# Fitting a nanobody to a RING domain

How does a binder grip a surface made mostly of loops? Our target, a RING-type domain-containing protein from Amblyomma, mixes small nonpolar residues and exposed backbone with a tryptophan and charged arginines. A nanobody must cover the greasy parts while leaving the polar groups with partners.

Target: MPPRSTRYTLVGFSAELDWRPLVFKEPLQTFRVCSACGLVRKRTAMLPCMHTFCEACYEQSAQEGARTCPRDGRRCEEQDVDWKDFQLEELLETEVGNARSNAGGS

Starting nanobody: QVQLQESGGGLVQPGGSLRLSCAASGSVFNIFLMGWYRQAPGKQREPVAISFSKSLIDYAEPVKGRFTISRDNAQNKVYLQMNSLKPEDTAVYYCWLVGFPGLEESWGQGTQVTVSS

Structure prediction before any mutation:
Amino acid sequence: MPPRSTRYTLVGFSAELDWRPLVFKEPLQTFRVCSACGLVRKRTAMLPCMHTFCEACYEQSAQEGARTCPRDGRRCEEQDVDWKDFQLEELLETEVGNARSNAGGS
Amino acid sequence: QVQLQESGGGLVQPGGSLRLSCAASGSVFNIFLMGWYRQAPGKQREPVAISFSKSLIDYAEPVKGRFTISRDNAQNKVYLQMNSLKPEDTAVYYCWLVGFPGLEESWGQGTQVTVSS
């Protein structure tokens, strides 16, 4: 049993992968994981402070026309957000065979 | 510090319903996320429902259409209405809350839900 398994919940990739606790051989890059809800989605916002959030958490961070990082409270301008996309093909290249399910044969 | 207390668990037959409640107390300011997780015996804790706002909610696929999360911000409570329960829903259900800023997580002690004939 590996002592450092990395488990993630994917949302928005496919019906076969979504909401299943997948175990990867190596950690995903930190910007792929939402800093607030912990889910892995196809699209994440990287703020200038380097914290990243899924679209839902990013939208929640707006208050009265202003946006701040939920982690550190720093202000963020919309034009300074670096939107990252995570394609299904890229996901599968990261951990072939393990990215699909830990229930079927891991 | 925020303290969370779940209630409403119990034993129910397949097809039945339960309503879980979670009361938050203590320094309950600036809540960013609320939700429910569950942990079945021998399994990892998994998300069930996450409320990003009153109108923006994600449900785990196995519970979509059967479970409904709601919140009462005036009383600092969150609820999980569970309908059409199945044996595979048997688990300890945990209330979960994330504060703002800092994203510190708070967890309840859990309430047992058992779905069995």

Every structure and outcome here is a computed estimate, not a measurement. Numbering is sequential along each chain, not by antibody convention. Mutations are always in the binder, and each round builds on the best design so far, the reference.

## Round 1

Problem: Could phenylalanine 100 to leucine, with proline 101 to tyrosine, boost binding?

Solution: Yes, the prediction improves, and both CDR3 mutations enter the reference. Leu100 keeps the contact with target Pro70. Tyr101 rests against target Pro70, Arg71 and Gly73, which proline only grazed. Binder Trp96 gains target Cys37, while binder Gly102 loses its backbone hydrogen bond to Pro70. Either mutation could deserve the credit.

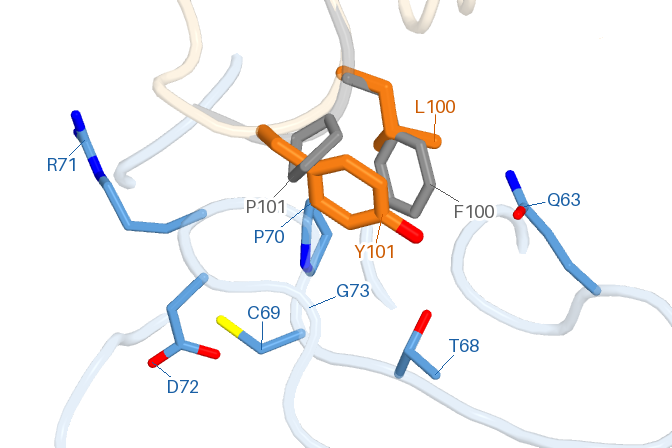
Phenylalanine 100 to leucine and proline 101 to tyrosine near target Pro70, Arg71 and Gly73, with old side chains gray, new ones orange and target residues blue. Each close-up shows one of several predicted models, with close polar atoms joined by dashes; the discussion ignores those that don't recur across predictions.

## Round 2

Problem: After leucine 33 to phenylalanine and glycine 102 to serine, how well does the nanobody bind?

Solution: Probably far less well. In the reference, CDR1's Leu33 nestles against target Ala36, Cys37 and Cys57, and Gly102 hydrogen-bonds to target Arg71. The variant has no reliable pose. A ring may crowd position 33, though serine could contribute.

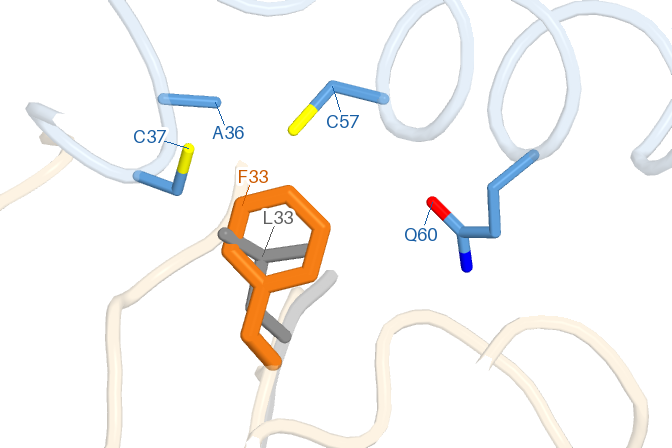
Leucine 33 to phenylalanine beside target Ala36, Cys37 and Cys57.

## Round 3

Problem: Is leucine 33 to phenylalanine, with tyrosine 101 to tryptophan, better, worse or a tie?

Solution: Far worse, by prediction. No convincing complex emerges to show whether tryptophan can replace tyrosine against target Pro70. Sharing Phe33 with round 2 makes crowding there a suspect, without isolating it.

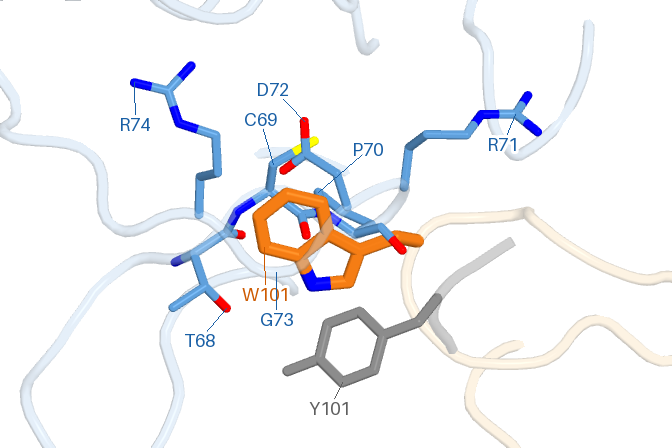
Tyrosine 101 to tryptophan, overlaid on the earlier pose near target Pro70 and Arg71.

## Round 4

Problem: Can phenylalanine 32 to tyrosine, with leucine 56 to phenylalanine, out-bind the reference?

Solution: No, it is predicted to fall far short. Tyr32 keeps the packing on target Ala36, Cys57, Gln60 and Pro70, adding hydrogen bonds to Cys57 and Gln60. Phe56 still meets target Ala56, and binder Tyr101 gains target Asp72. These contacts do not explain the drop.

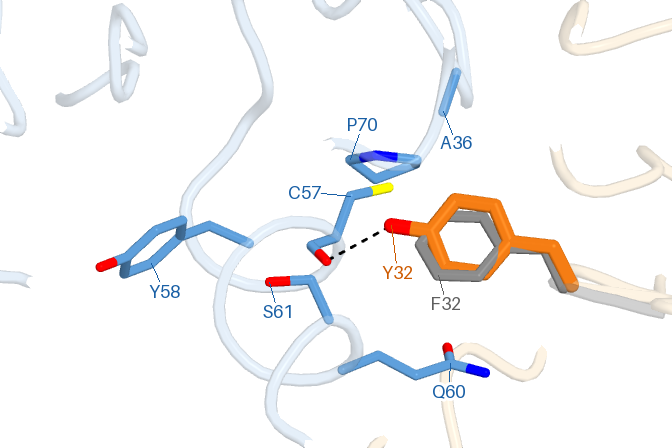
Phenylalanine 32 to tyrosine among target Ala36, Cys57, Gln60 and Pro70.

## Round 5

Problem: What do phenylalanine 52 to asparagine and valine 98 to tyrosine do to affinity?

Solution: They lower it sharply in the model, leaving no dependable pose. CDR2's Phe52 covers target Cys37, Ala56 and Cys57, whereas Val98 only brushes target Ala36. Asparagine plausibly covers too little, and tyrosine may also intrude.

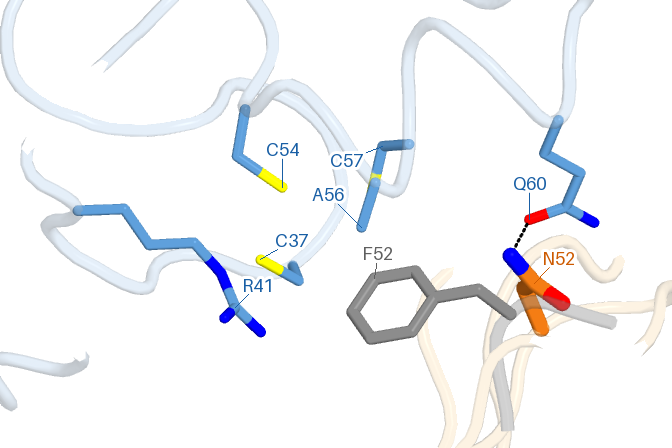
Phenylalanine 52 to asparagine near target Cys37, Ala56 and Cys57.

## Round 6

Problem: Could aspartate 58 to tyrosine strengthen binding?

Solution: No, it likely weakens binding greatly. Asp58, in CDR2, lies against target Trp19 and forms a salt bridge with target Arg41. With tyrosine, the pose becomes uncertain, perhaps because a bulky neutral ring cannot supply that charge.

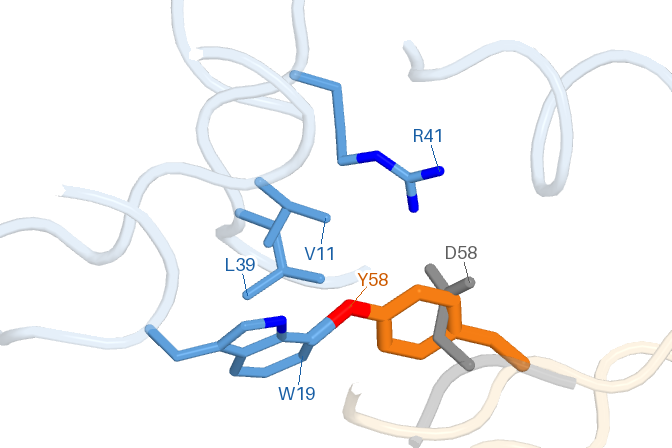
Aspartate 58 to tyrosine beside target Trp19 and Arg41.

## Round 7

Problem: After isoleucine 50 to tryptophan and serine 53 to phenylalanine, how does binding fare?

Solution: Probably much worse. In CDR2, Ile50 meets target Leu39, and Ser53 skims target Gln60. The variant cannot be placed confidently; either ring might be too large.

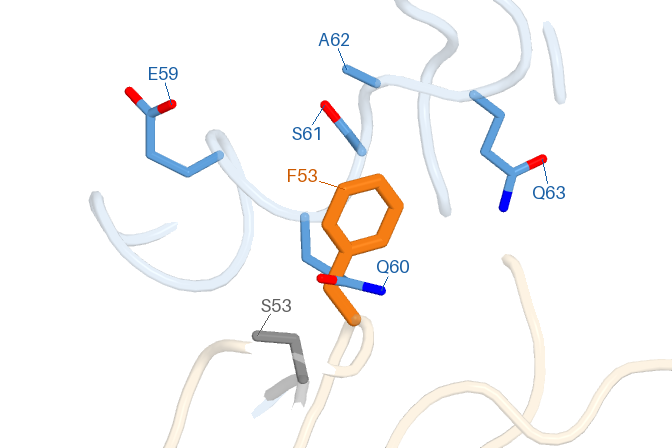
Serine 53 to phenylalanine, overlaid on the earlier pose near target Gln60.

## Round 8

Problem: Is phenylalanine 52 to aspartate a gain, a loss or a tie?

Solution: A large predicted loss, with no trustworthy pose. This lone mutation suggests that the nonpolar patch of target Cys37, Ala56 and Cys57 is poorly served by a short, charged side chain, which is costly to bury.

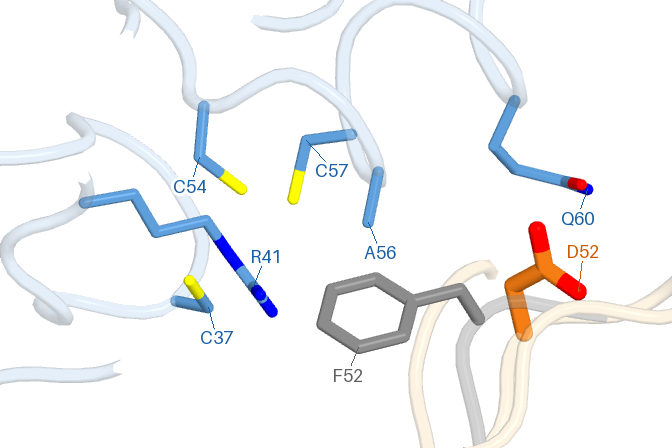
Phenylalanine 52 to aspartate, overlaid on the earlier pose near target Cys37, Ala56 and Cys57.

## Round 9

Problem: Can serine 53 to arginine beat the reference?

Solution: No, its computed binding falls short. Arginine packs against and hydrogen-bonds to target Gln60, which serine hardly reaches. Binder Phe32 and Phe52 also gain contact with Gln60, but Phe52 loses target Cys37. Added bulk may shift CDR2 from its seat.

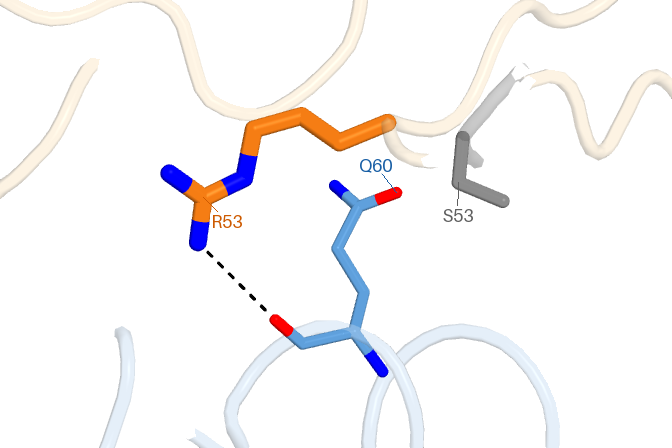
Serine 53 to arginine beside target Gln60.

## Round 10

Problem: What does aspartate 58 to glutamate do to affinity?

Solution: It raises predicted affinity, and Glu58 joins the reference. The packing on target Trp19 and the salt bridge with target Arg41 both persist. The extra methylene may let the same charge reach its partner more comfortably.

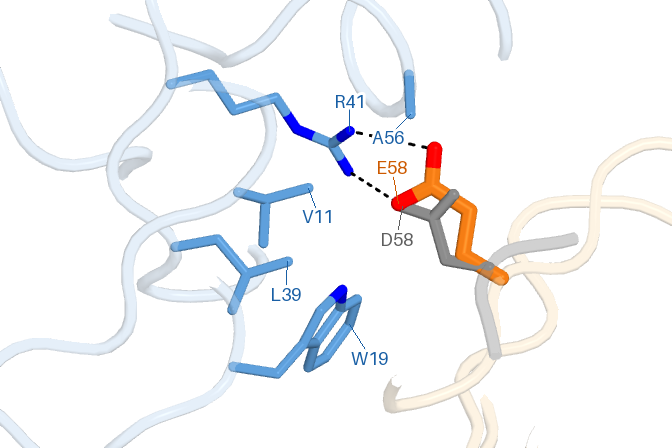
Aspartate 58 to glutamate beside target Trp19 and Arg41.

## Round 11

Problem: Could phenylalanine 52 to tyrosine, with tyrosine 101 to leucine, boost binding?

Solution: No, binding likely stays level, so the reference stands. Tyr52 keeps the ring's packing and exchanges a backbone hydrogen bond to target Gln60 for a bond to target Arg41. Leu101 gives up tyrosine's packing, but touches target Asp72 and bonds backbone to backbone with target Pro70.

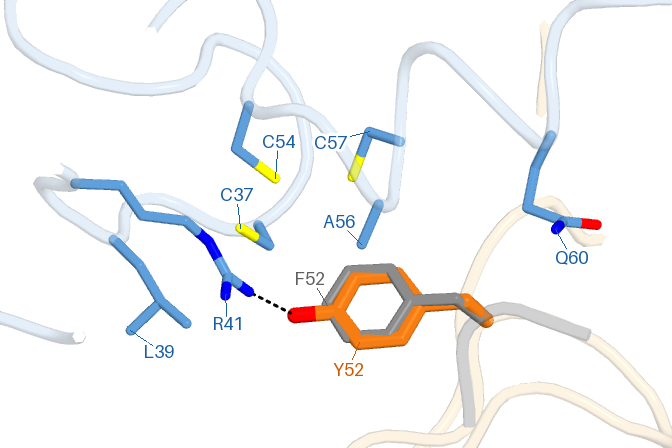
Phenylalanine 52 to tyrosine near target Cys37, Arg41 and Gln60.

## Round 12

Problem: After glutamate 105 to arginine, how well does the nanobody bind?

Solution: Probably about as well as before. This CDR3 position goes from no lasting contact to hydrogen bonds with the backbone of target Ser35 and Ala36. Such bonds may merely replace those made with water.

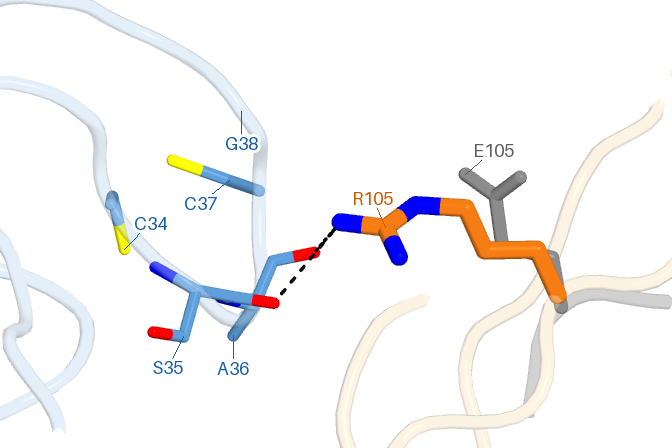
Glutamate 105 to arginine near target Ser35 and Ala36.

## Round 13

Problem: Is glycine 102 to aspartate better, worse or a tie?

Solution: A predicted tie. Asp102 still hydrogen-bonds to target Arg71 but loses the backbone-to-backbone link, while binder Tyr101 gains one with target Pro70. Glycine thus seems dispensable, which points further toward Phe33 in round 2.

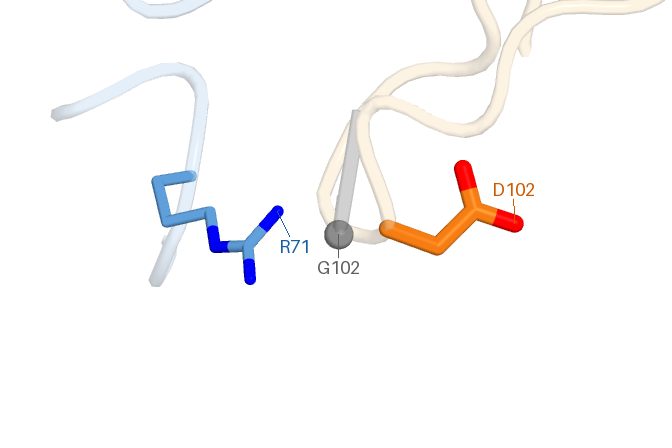
Glycine 102 to aspartate beside target Arg71.

## Round 14

Problem: Can phenylalanine 52 to tyrosine alone out-bind the reference?

Solution: No, it ties in the model. The ring still covers target Cys37, Ala56 and Cys57, with a hydrogen bond to target Arg41 replacing that to Gln60. Given the asparagine and aspartate results, the ring appears to be what matters.

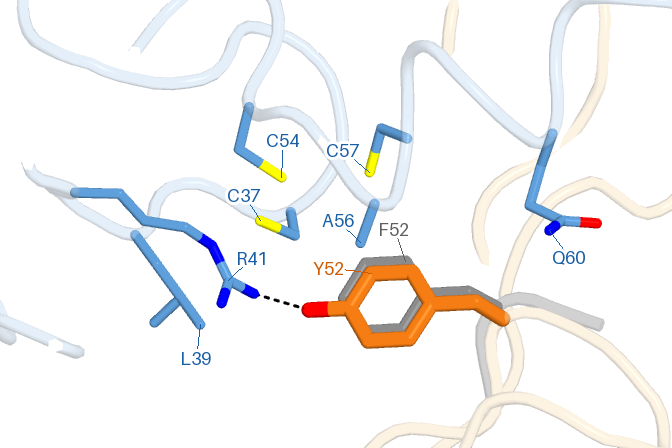
Phenylalanine 52 to tyrosine among target Cys37, Arg41, Ala56 and Cys57.

## Round 15

Problem: What do phenylalanine 32 to arginine and leucine 103 to alanine do to affinity?

Solution: Predicted affinity falls steeply, and no credible pose remains. Phe32 spans the target's helix and Pro70, while CDR3's Leu103 contacts target Ser35, Ala36, Phe53, Pro70 and Arg71. Both mutations remove hydrophobic cover, so either could be responsible.

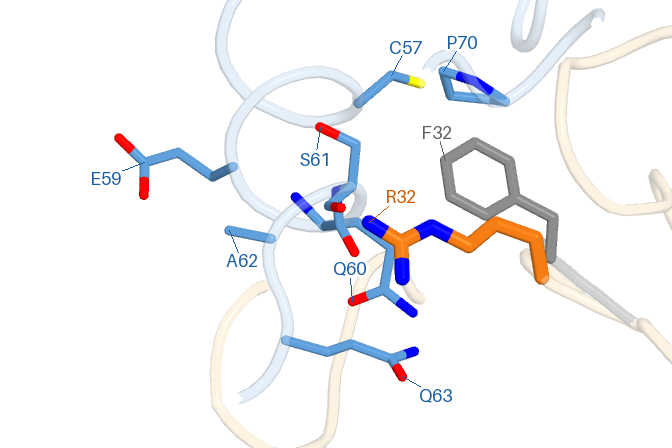
Phenylalanine 32 to arginine, overlaid on the earlier pose near target Cys57, Gln60 and Pro70.

## Round 16

Problem: Could phenylalanine 52 to tyrosine, with tyrosine 101 to asparagine, improve binding?

Solution: No, it is expected to stay level. Tyr52 keeps its packing and hydrogen-bonds to both target Arg41 and Gln60. Asn101 trades tyrosine's packing for a backbone bond with target Pro70. Since Tyr52 alone also ties, position 101 apparently needs no ring.

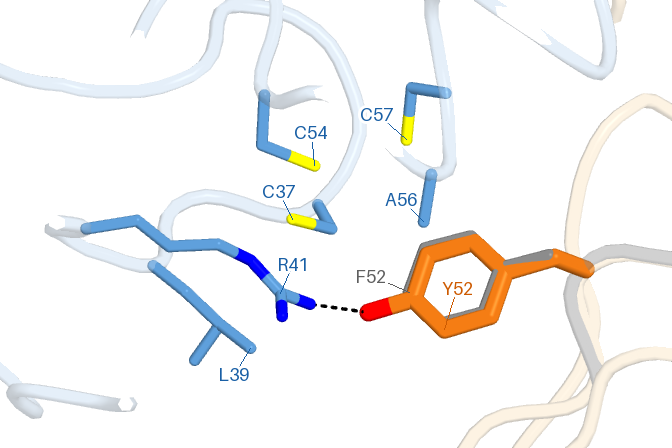
Phenylalanine 52 to tyrosine near target Cys37, Arg41 and Cys57.

## What the target wants

The best design is that of round 10, carrying Leu100, Tyr101 and Glu58. It is predicted to bind far better than the start, with moderate confidence in its interface.

Final nanobody: QVQLQESGGGLVQPGGSLRLSCAASGSVFNIFLMGWYRQAPGKQREPVAISFSKSLIEYAEPVKGRFTISRDNAQNKVYLQMNSLKPEDTAVYYCWLVGLYGLEESWGQGTQVTVSS

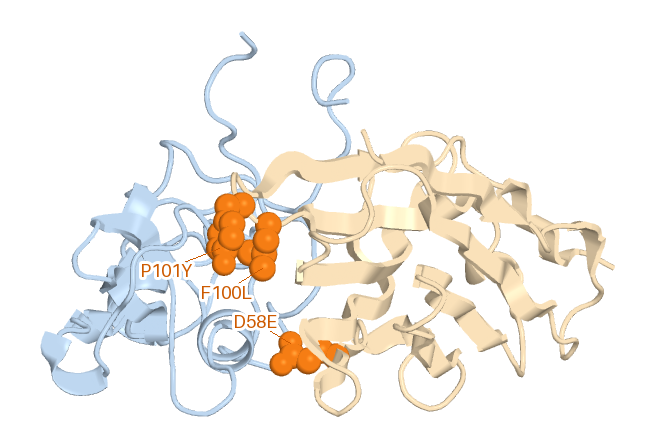
The final complex, with the target pale blue, the binder pale orange and the changed side chains as orange spheres.

The predictions favor hydrophobic cover over target Ala36, Cys37, Cys57 and Pro70, supplied by binder Phe32, Leu33, Leu103 and an aromatic ring at 52, although the first three are tested only in paired mutations. At binder position 58 they favor an acid, preferably glutamate, facing target Arg41 and Trp19. Binder positions 101, 102 and 105 are more forgiving.

They disfavor short polar residues at binder position 52, tyrosine at 58 and bulk at 53, and less certainly larger side chains at 33 and 50. Extra hydrogen bonds alone bring no predicted gain; keeping the nonpolar fit and the salt bridge appears to count for more.